# Mutating a nanobody against a cAMP phosphodiesterase

The target is a cAMP phosphodiesterase from Synechococcales, possibly a single domain of it.

Target sequence: MVPVVMARDATDSKSASNDDIFLYSGIGSSYVCNARAAGIEFPKAVGIAAATYVQVLNGRHGGQVASAGNEKLSNEQLFAGAEFQVITGALQYCPKDVPTDVKSRVEEAIKRTKQKASE

Starting nanobody, numbered sequentially rather than by an antibody scheme: QVKLEESGGGLVQAGRSLRLSCAASEHLSDFFITGWFRQAPGKERESVAVISTLTGSTSYADSVKGRFTISRDNAKKTLYLQMNSLKPEDTAVYYCAALDLPDIKSISWGQGTQVTVSS

Predicted starting complex, target first:
């Protein structure tokens, strides 16, 4: 459940911390698992969770994420990150509710990144 | 880096339709987000339409919603933009873009294709 938060002032636009990201991705992943248990299709469940996550990043953090630098990220960049994190969390919390092809592609993307980093 | 090539641009009268294509050197399923951006003379590049390759979810700029449709053909490694009810303000260079994981700041761009809408 998202707490009732009103826009307060410009100080709410500071970059999202790793703790913020952990909280938001966890909430989004929990939503996906609950939505799937209620019979909502995976693409729709993820789309809603990721869009909600992006709204929080824009509204509270000005589109800025500390681990990605301090510049404002585009909505497309924010959505891509949110979608990936929500799906990754759903794989941990409710793996049976994530389509097998999606799981395989996320795991392969992670593997490719580790290969690049080890050069 | 993926290579992206746009085609299908040209001169077209207002109210008519045009379909853009973007050929990718890699399968589109290897990217998290793919999409179309545009840049009019003297203006900054703006998002037009994006599609998640994992879920199929789409997002559109308000100015094109209901008129433009993004789609993909994974077998042909091609991303499409169907542009209906074209207006002079849609005149721009249109770019194809792909976003890979986990580096959401790294975007691959095509060279662009000119779309000119005359009234």
């Amino acid at each position: 459940m998202v707490p009732v938060v009103m826009a307060r002032d410009a100080t709410d636009s500071k970059s999202a911390s790793n703790d913020d990201i952990f909280l938001y991705s966890g909430i989004g992943s929990s939503y996906v698992c609950n939505a799937r248990a209620a019979g909502i299709e995976f693409p729709k469940a993820v789309g809603i969770a990721a869009a909600t996550y992006v709204q929080v990043l824009n509204g509270r953090h000005g589109g800025q994420v500390a681990s990605a630098g301090n510049e404002k990220l585009s909505n497309e960049q924010l959505f891509a990150g949110a979608e990936f994190q929500v799906i990754t969390g759903a794989l941990q919390y409710c793996p049976k509710d994530v389509p097998t092809d999606v799981k395989s592609r996320v795991e392969e993307a992670i593997k490719r990144t580790k290969q690049k980093a080890s050069e | 880096q993926v290579k992206l090539e746009e085609s299908g641009g040209g001169l077209v009268q207002a109210g008519r339709s045009l379909r853009l294509s973007c050929a990718a050197s890699e399968h589109l399923s290897d990217f998290f987000i793919t999409g179309w951006f545009r840049q009019a003379p003297g203006k900054e590049r703006e998002s037009v339409a994006v599609i998640s390759t994992l879920t199929g979810s789409t997002s559109y700029a308000d100015s094109v919603k209901g008129r433009f449709t993004i789609s993909r053909d994974n077998a042909k490694k091609t991303l499409y933009l169907q542009m209906n009810s074209l207006k002079p303000e849609d005149t721009a260079v249109y770019y194809c873009a792909a976003l890979d994981l986990p580096d959401i700041k790294s975007i691959s761009w095509g060279q662009g294709t000119q779309v000119t809408v005359s009234s």

Every structure and every effect on binding described here is a computed prediction, not a measurement.

1. Asparagine in place of Asp30 and leucine in place of Phe32, both in CDR1, yield a binder predicted to grip the target far more firmly than the starting design does. The start has no reliable placement on the target. Now Asn30 lies against the target's Arg112 and hydrogen-bonds to it through the backbone, while Leu32 rests on the target's Ala80. Leucine may fit this helix face better than a rigid ring, though the two mutations share the credit. This design becomes the running best.

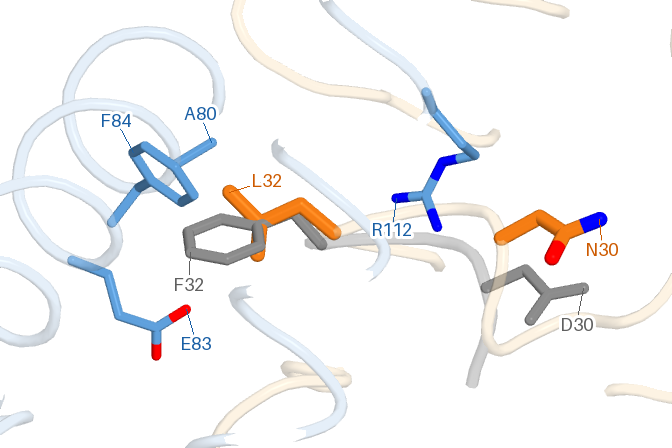
Leucine in place of Phe32 and asparagine in place of Asp30, near the target's Ala80, Phe84 and Arg112, with old side chains gray, new ones orange and target residues blue. Only one of the repeated predictions is pictured each time, with dashes for its possible hydrogen bonds; only those that persist from model to model count as bonds in the text.

2. Carrying phenylalanine in place of Leu32 and serine in place of Thr53, the binder is greatly impaired in predicted binding. Leu32 covered the target's Ala80, and the backbone of Thr53, in CDR2, bonded to the target's Arg105; now the binder cannot be placed with confidence. The returning ring is a suspect, but the loss of threonine's methyl group may also matter. Neither mutation is kept.

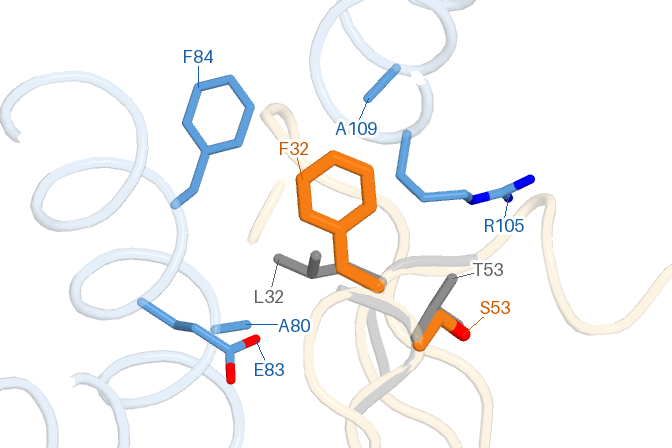
Phenylalanine in place of Leu32 and serine in place of Thr53, with the target's Ala80, Phe84 and Arg105.

3. If we introduce isoleucine in place of Leu54 and threonine in place of Leu99, we see much looser predicted binding. In the running best, Leu54 of CDR2 nestles among the target's Phe84, Ile87, Arg105 and Val106, and Leu99 of CDR3 lies on the target's Glu76 and Gln77. The variant has no dependable pose. It may have the wrong shape for the first site or too little hydrophobic surface for the second, and we leave it behind.

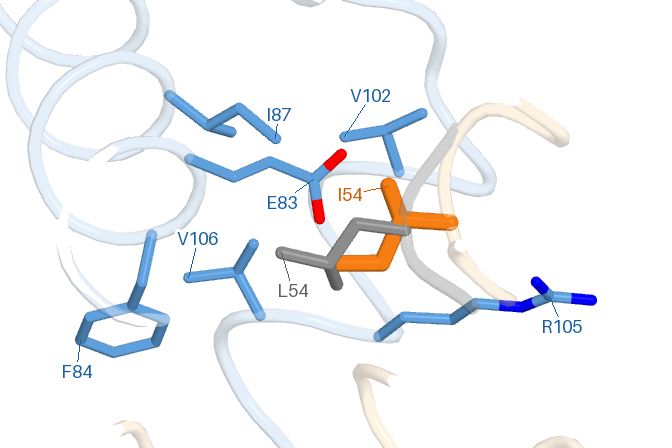
Isoleucine in place of Leu54, among the target's Phe84, Ile87, Arg105 and Val106.

4. The model suggests that glycine in place of Ser52 and asparagine in place of Asp100 leave affinity far lower than before. Ser52 hydrogen-bonded to the target's Glu83, and Asp100 formed salt bridges with the target's Arg112 and Lys116. Glycine has no hydroxyl and asparagine no charge, so two polar anchors go at once, which plausibly explains why no trustworthy pose remains. The running best stands.

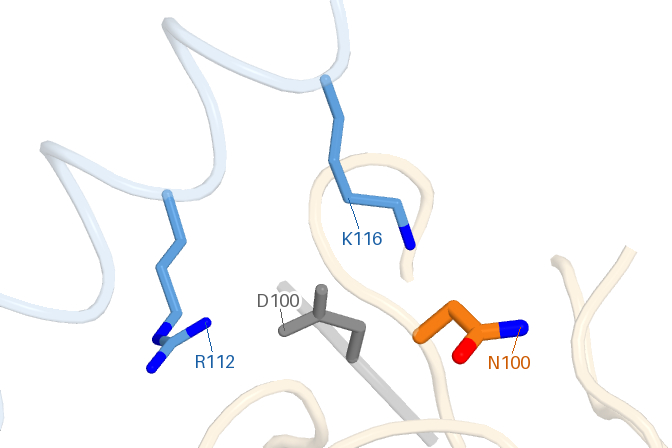
Asparagine in place of Asp100, beside the target's Arg112 and Lys116.

5. For isoleucine in place of Leu32 and alanine in place of Ser57, the predicted verdict is strongly detrimental. Ile32 still meets the target's Ala80. Ala57 gives up only the serine's faint touch on the target's Pro43, and the binder's Leu54 even adds contact with the target's Glu83. These small shifts do not explain so large a drop, and both mutations are discarded.

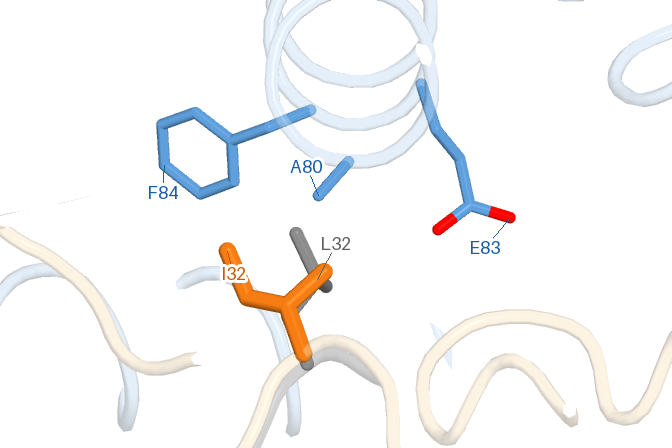
Isoleucine in place of Leu32, near the target's Ala80, Glu83 and Phe84.

6. With asparagine in place of Thr55 and glycine in place of Leu101, the computed call is much worse. Thr55 did two jobs, leaning on the target's Pro43 and Val46 while hydrogen-bonding to its Glu83, and Leu101 lay against the target's Phe84. Asparagine lacks threonine's methyl group, and glycine removes a hydrophobic side chain while loosening CDR3. Either could be why the pose becomes uncertain, and neither is kept.

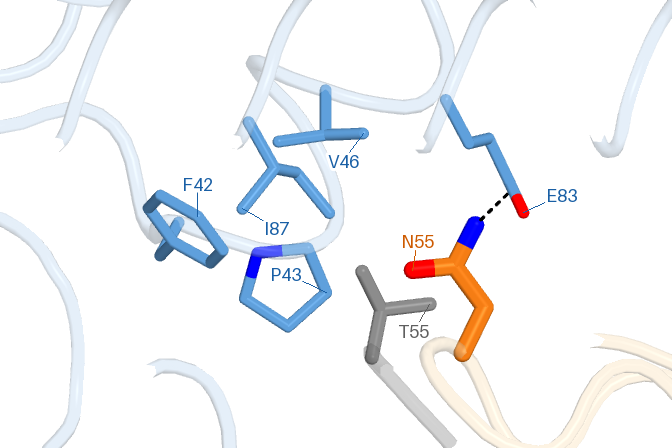
Asparagine in place of Thr55, near the target's Pro43, Val46 and Glu83.

7. Leucine in place of Gly56 and lysine in place of Ser106 yield a binder expected to grip the target more firmly than the running best. Gly56 had no lasting contact, whereas Leu56 lies along the target's Arg105, whose hydrocarbon stem can support a nonpolar neighbour. Lys106 loses the serine's slight touch on the target's Gln77, and the binder's Lys105 drops a hydrogen bond to the backbone of the target's Ala68. The leucine looks the likelier source of the gain, and both mutations carry forward.

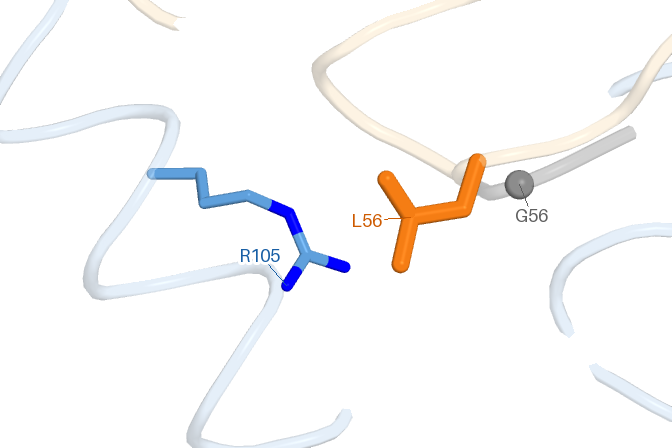
Leucine in place of Gly56, beside the target's Arg105.

8. Carrying glutamine in place of Leu54 and leucine in place of Ile107, the binder is severely impaired in modelled binding. Gln54 stays among the target's Phe84, Ile87 and Val106 and adds a hydrogen bond to the Val106 backbone, but burying an amide in such greasy surroundings is probably costly. The target's Gln77 also loses support: Leu107 only grazes it where isoleucine sat snugly, and the binder's Ile104 stops packing against it. We keep the running best.

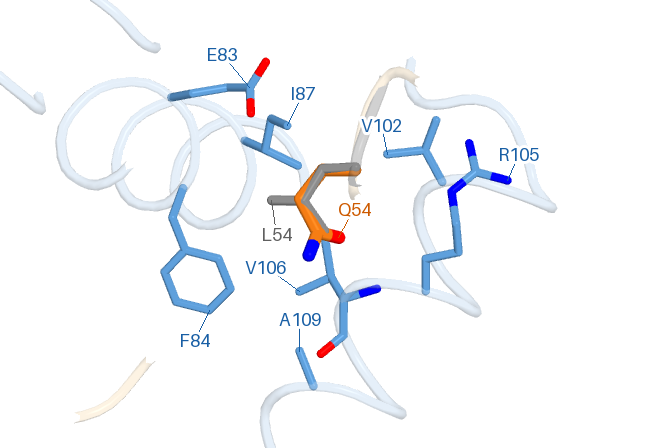
Glutamine in place of Leu54, among the target's Phe84, Ile87, Arg105 and Val106.

9. If we introduce valine in place of Leu101, threonine in place of Pro102 and histidine in place of Ile104, predicted binding holds about steady. Position 101 trades the target's Phe84 for its Ala109, and Thr102 keeps the proline's contacts with the target's Thr113 and Lys116. His104 only brushes the helix where isoleucine met the target's Gln77 and Ala80, but the binder's Lys105 regains its bond to the target's Ala68. Gains and losses may cancel, and the running best is unchanged.

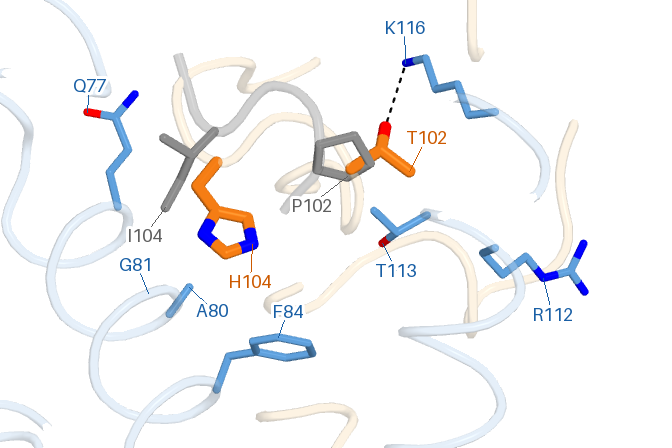
Histidine in place of Ile104 and threonine in place of Pro102, with the target's Gln77, Ala80, Thr113 and Lys116.

10. The model suggests that leucine in place of Ile33 and alanine in place of Lys105 leave affinity higher than before. Position 33 shifts from the target's Ala80 to its Glu76. Ala105 gives up the lysine's salt bridge with the target's Glu71 but makes a backbone hydrogen bond to its Gln77. The binder's Ser29 and Leu101 gain backbone bonds to the target's Arg112 and Lys116, respectively, although two packing contacts in CDR3 lapse. An exposed salt bridge can be worth little, as this one seems to be. Both mutations join the running best.

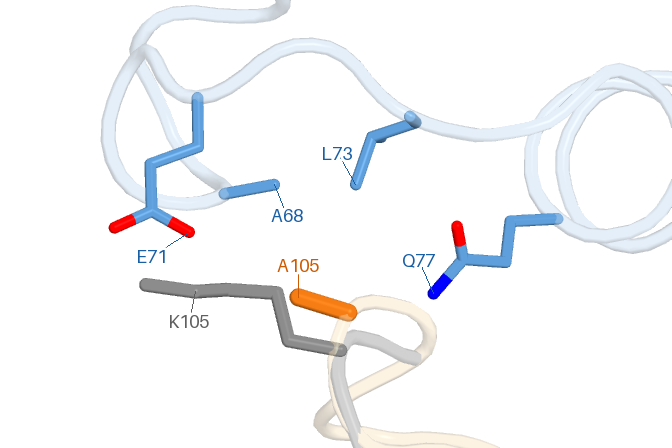
Alanine in place of Lys105, near the target's Ala68, Glu71 and Gln77.

11. For phenylalanine in place of Leu32 and glycine in place of Asp100, the modelled verdict is heavily detrimental. Phe32 touches the target's Ala80 and Phe84, as the leucine does by this stage. Gly100, however, forfeits both salt bridges to the target's Arg112 and Lys116, and a new one from the binder's Glu26 to that lysine evidently does not compensate. The missing carboxylate is a natural explanation, although the ring at 32 may contribute. The design is set aside.

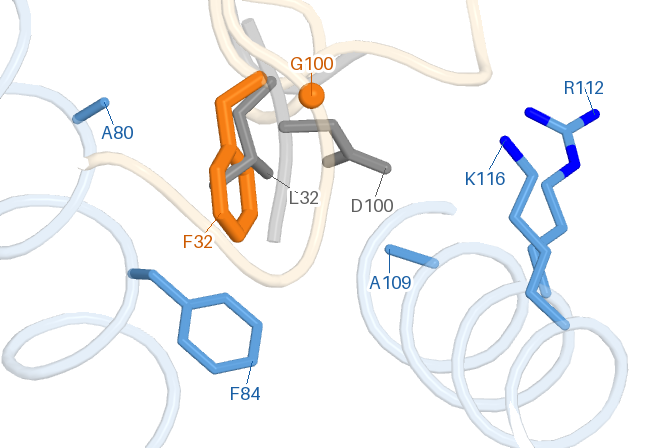
Phenylalanine in place of Leu32 and glycine in place of Asp100, with the target's Ala80, Phe84, Arg112 and Lys116.

12. With glutamine in place of Thr55 and tyrosine in place of Ala105, the predicted call is worse. Gln55 spreads over the target's Phe42, Val46, Glu83 and Ile87 but loses threonine's hydrogen bond to Glu83. Tyr105 reaches the target's Val65, Ala68, Leu73 and Leu78 and bonds to its Gln85. Meanwhile the binder's Leu32 leaves the target's Ala80, and two CDR3 contacts with the target's Lys116 disappear. Larger side chains can add surface while displacing useful contacts, which may be happening here. Neither is kept.

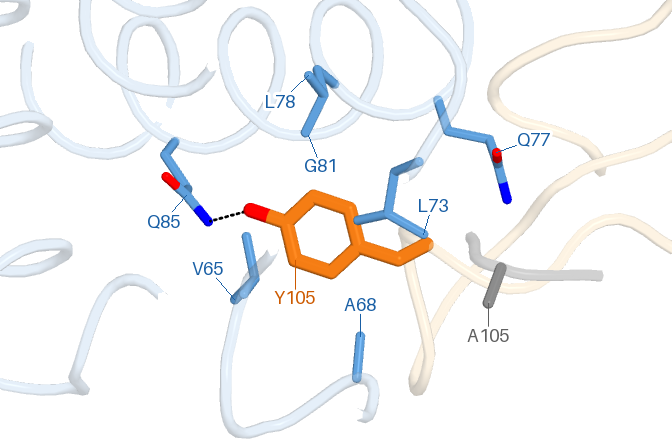
Tyrosine in place of Ala105, among the target's Val65, Ala68, Leu73, Leu78 and Gln85.

13. Phenylalanine in place of Leu32, glycine in place of Thr55 and serine in place of Lys106 yield a binder predicted to grip far less firmly than the running best. No convincing pose emerges. Lys106 hardly met the target, so suspicion falls on replacing the leucine over the target's Ala80 and Phe84 and on deleting the hydroxyl that bonded to its Glu83. All three mutations are dropped.

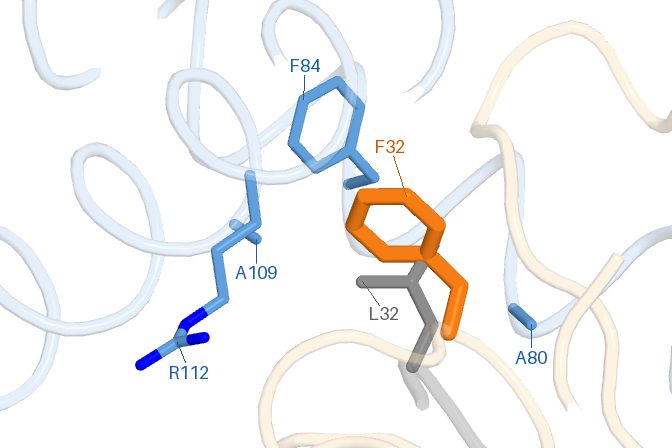
Phenylalanine in place of Leu32, near the target's Ala80 and Phe84.

14. Carrying isoleucine in place of Leu99, glutamate in place of Pro102 and asparagine in place of Asp103, the binder is improved in predicted binding. Ile99 meets the target's Glu76 as well as its Gln77, Glu102 rests on the target's Thr113 rather than its Lys116, and position 103 remains out of contact. CDR1 also rearranges: Ser29 and Asn30 release the target's Arg112, His27 takes their place, and Glu26 forms a salt bridge with the target's Lys116. Moving a negative charge toward this basic helix may help, but no mutation is isolated. All three carry forward.

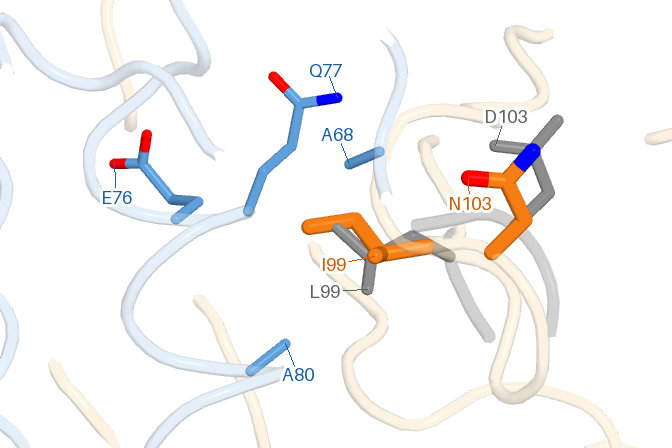
Isoleucine in place of Leu99 and asparagine in place of Asp103, with the target's Glu76, Gln77 and Ala80.

15. If we introduce aspartate in place of Glu26 and tyrosine in place of Leu54, we see looser predicted binding. The shorter Asp26 keeps the salt bridge to the target's Lys116 but no longer lies along its side chain. Tyr54 retains all of leucine's partners and adds the target's Ala109, while the binder's Ile104 comes away from the target's Gly81. The ring may be too large for its pocket, though the contacts do not settle this. The running best stays.

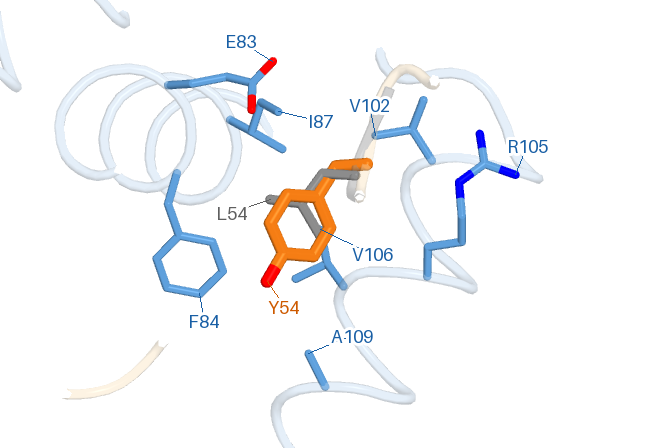
Tyrosine in place of Leu54, among the target's Phe84, Ile87, Arg105, Val106 and Ala109.

16. The model suggests that tyrosine in place of Leu32, aspartate in place of Ser52 and proline in place of Leu56 leave affinity much lower than before. The binder loses any well-defined placement, and each mutation offers a possible cause. Tyrosine brings bulk to the target's Ala80 and Phe84, aspartate sets a negative charge where serine bonded to the target's Glu83, and proline constrains CDR2 while removing the leucine from the target's Arg105. None is retained.

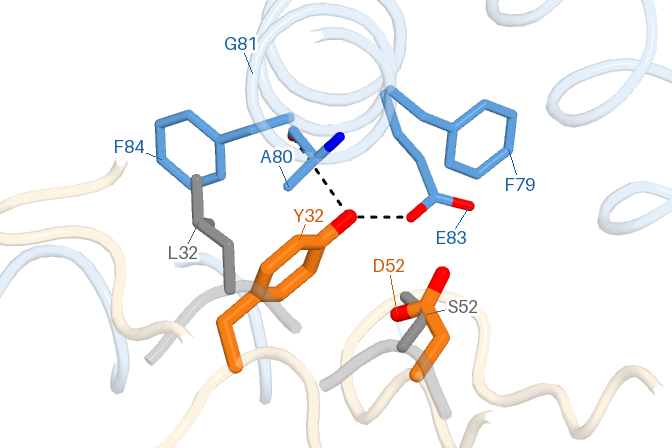
Tyrosine in place of Leu32 and aspartate in place of Ser52, near the target's Ala80, Glu83 and Phe84.

17. For isoleucine in place of Leu56 and tryptophan in place of Leu101, the computed verdict is detrimental. Ile56 still lies on the target's Arg105. Trp101 keeps leucine's contacts with the target's Ala109 and Thr113, adds its Phe84 and Ile110, and hydrogen-bonds to Thr113. The contacts look richer and so do not account for the decline, a reminder that touching more does not guarantee fitting better. Both leucines stay.

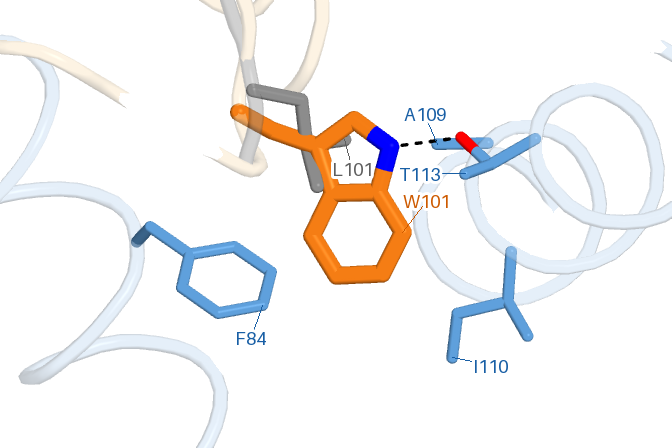
Tryptophan in place of Leu101, among the target's Phe84, Ala109, Ile110 and Thr113.

18. With arginine in place of Leu32 and serine in place of Thr53, the modelled call is worse. Arg32 still covers the target's Ala80 and Phe84, but it brings a charge to a nonpolar patch, which is probably unfavorable. Ser53 only skims the target's Arg105, losing threonine's backbone hydrogen bond, and the binder's Glu26 parts from the target's Lys116. A few gains elsewhere apparently fall short, and the running best stands.

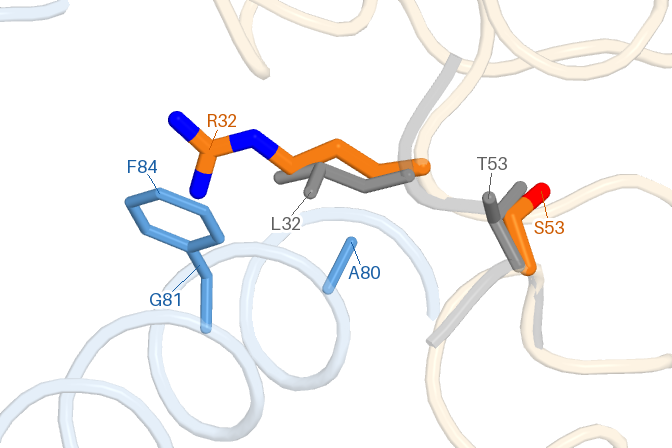
Arginine in place of Leu32 and serine in place of Thr53, with the target's Ala80, Gly81 and Phe84.

19. Valine in place of Leu33 and leucine in place of Asn103 yield a binder expected to grip less firmly than the running best. Val33 touches the target's Ala80 instead of its Glu76, as isoleucine did earlier, which suggests that leucine's shape is better suited to reaching the glutamate. Leu103, like the asparagine, finds no lasting partner, so its hydrophobic surface may simply be left exposed. Neither mutation is kept.

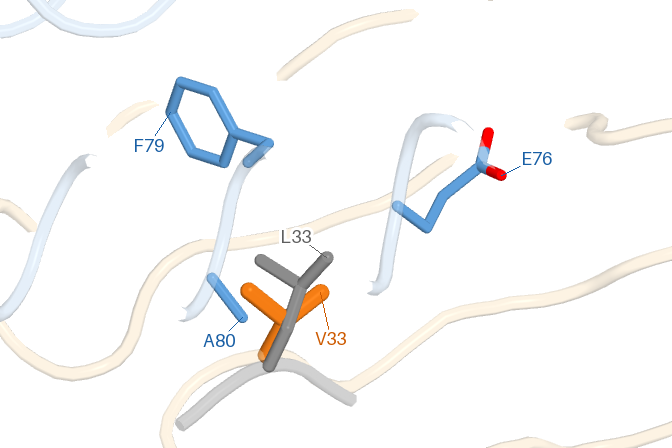
Valine in place of Leu33, near the target's Glu76, Phe79 and Ala80.

The best design overall is design 14, which has a confidently modelled interface and is predicted to bind far better than the start. It carries Asn30, Leu32, Leu33, Leu56, Ile99, Glu102, Asn103, Ala105 and Lys106.

Final sequence: QVKLEESGGGLVQAGRSLRLSCAASEHLSNFLLTGWFRQAPGKERESVAVISTLTLSTSYADSVKGRFTISRDNAKKTLYLQMNSLKPEDTAVYYCAAIDLENIAKISWGQGTQVTVSS

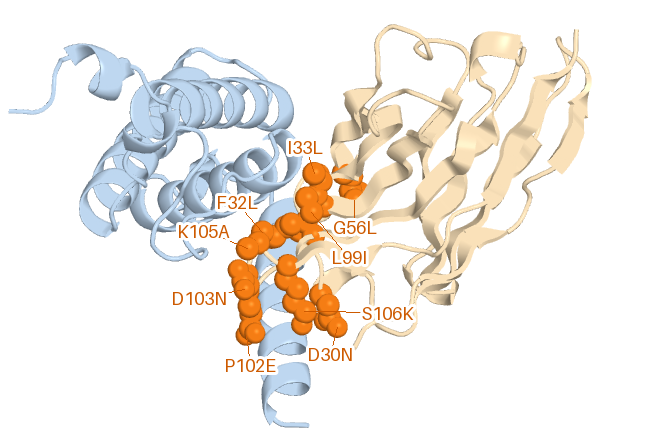
The whole final complex, with the target pale blue, the binder pale orange and side chains that differ from the start as orange spheres.

Since mutations always came in groups, what this target wants is inferred from recurring patterns. The predictions favor medium-sized aliphatic side chains on its helices: the binder's Leu54 in the pocket of the target's Phe84, Ile87, Arg105 and Val106, Leu32 over the target's Ala80 and Phe84, Leu56 along its Arg105, and Leu101 on its Ala109 and Thr113. The binder's Leu33, Ile99 and Ile107 cover the stretch at the target's Glu76 and Gln77, helped by backbone bonds from Ile104 and the small Ala105, while framework residues Phe37 and Ser47 also meet that glutamate.

Around this core, the predictions favor small hydroxyl side chains at binder positions 52 and 55 for the target's Glu83, and threonine at 53, whose backbone bonds to the target's Arg105. The basic end of the site appears to suit the binder's acidic Glu26 and Asp100, both paired with the target's Lys116, with His27 against its Arg112.

They disfavor designs that replace Leu32 or Leu54, even with isoleucine, that remove the charge at 100 or the hydroxyls at 52 and 55, or that put large aromatic rings at 101 or 105. Additional contacts alone are a poor guide to predicted affinity here.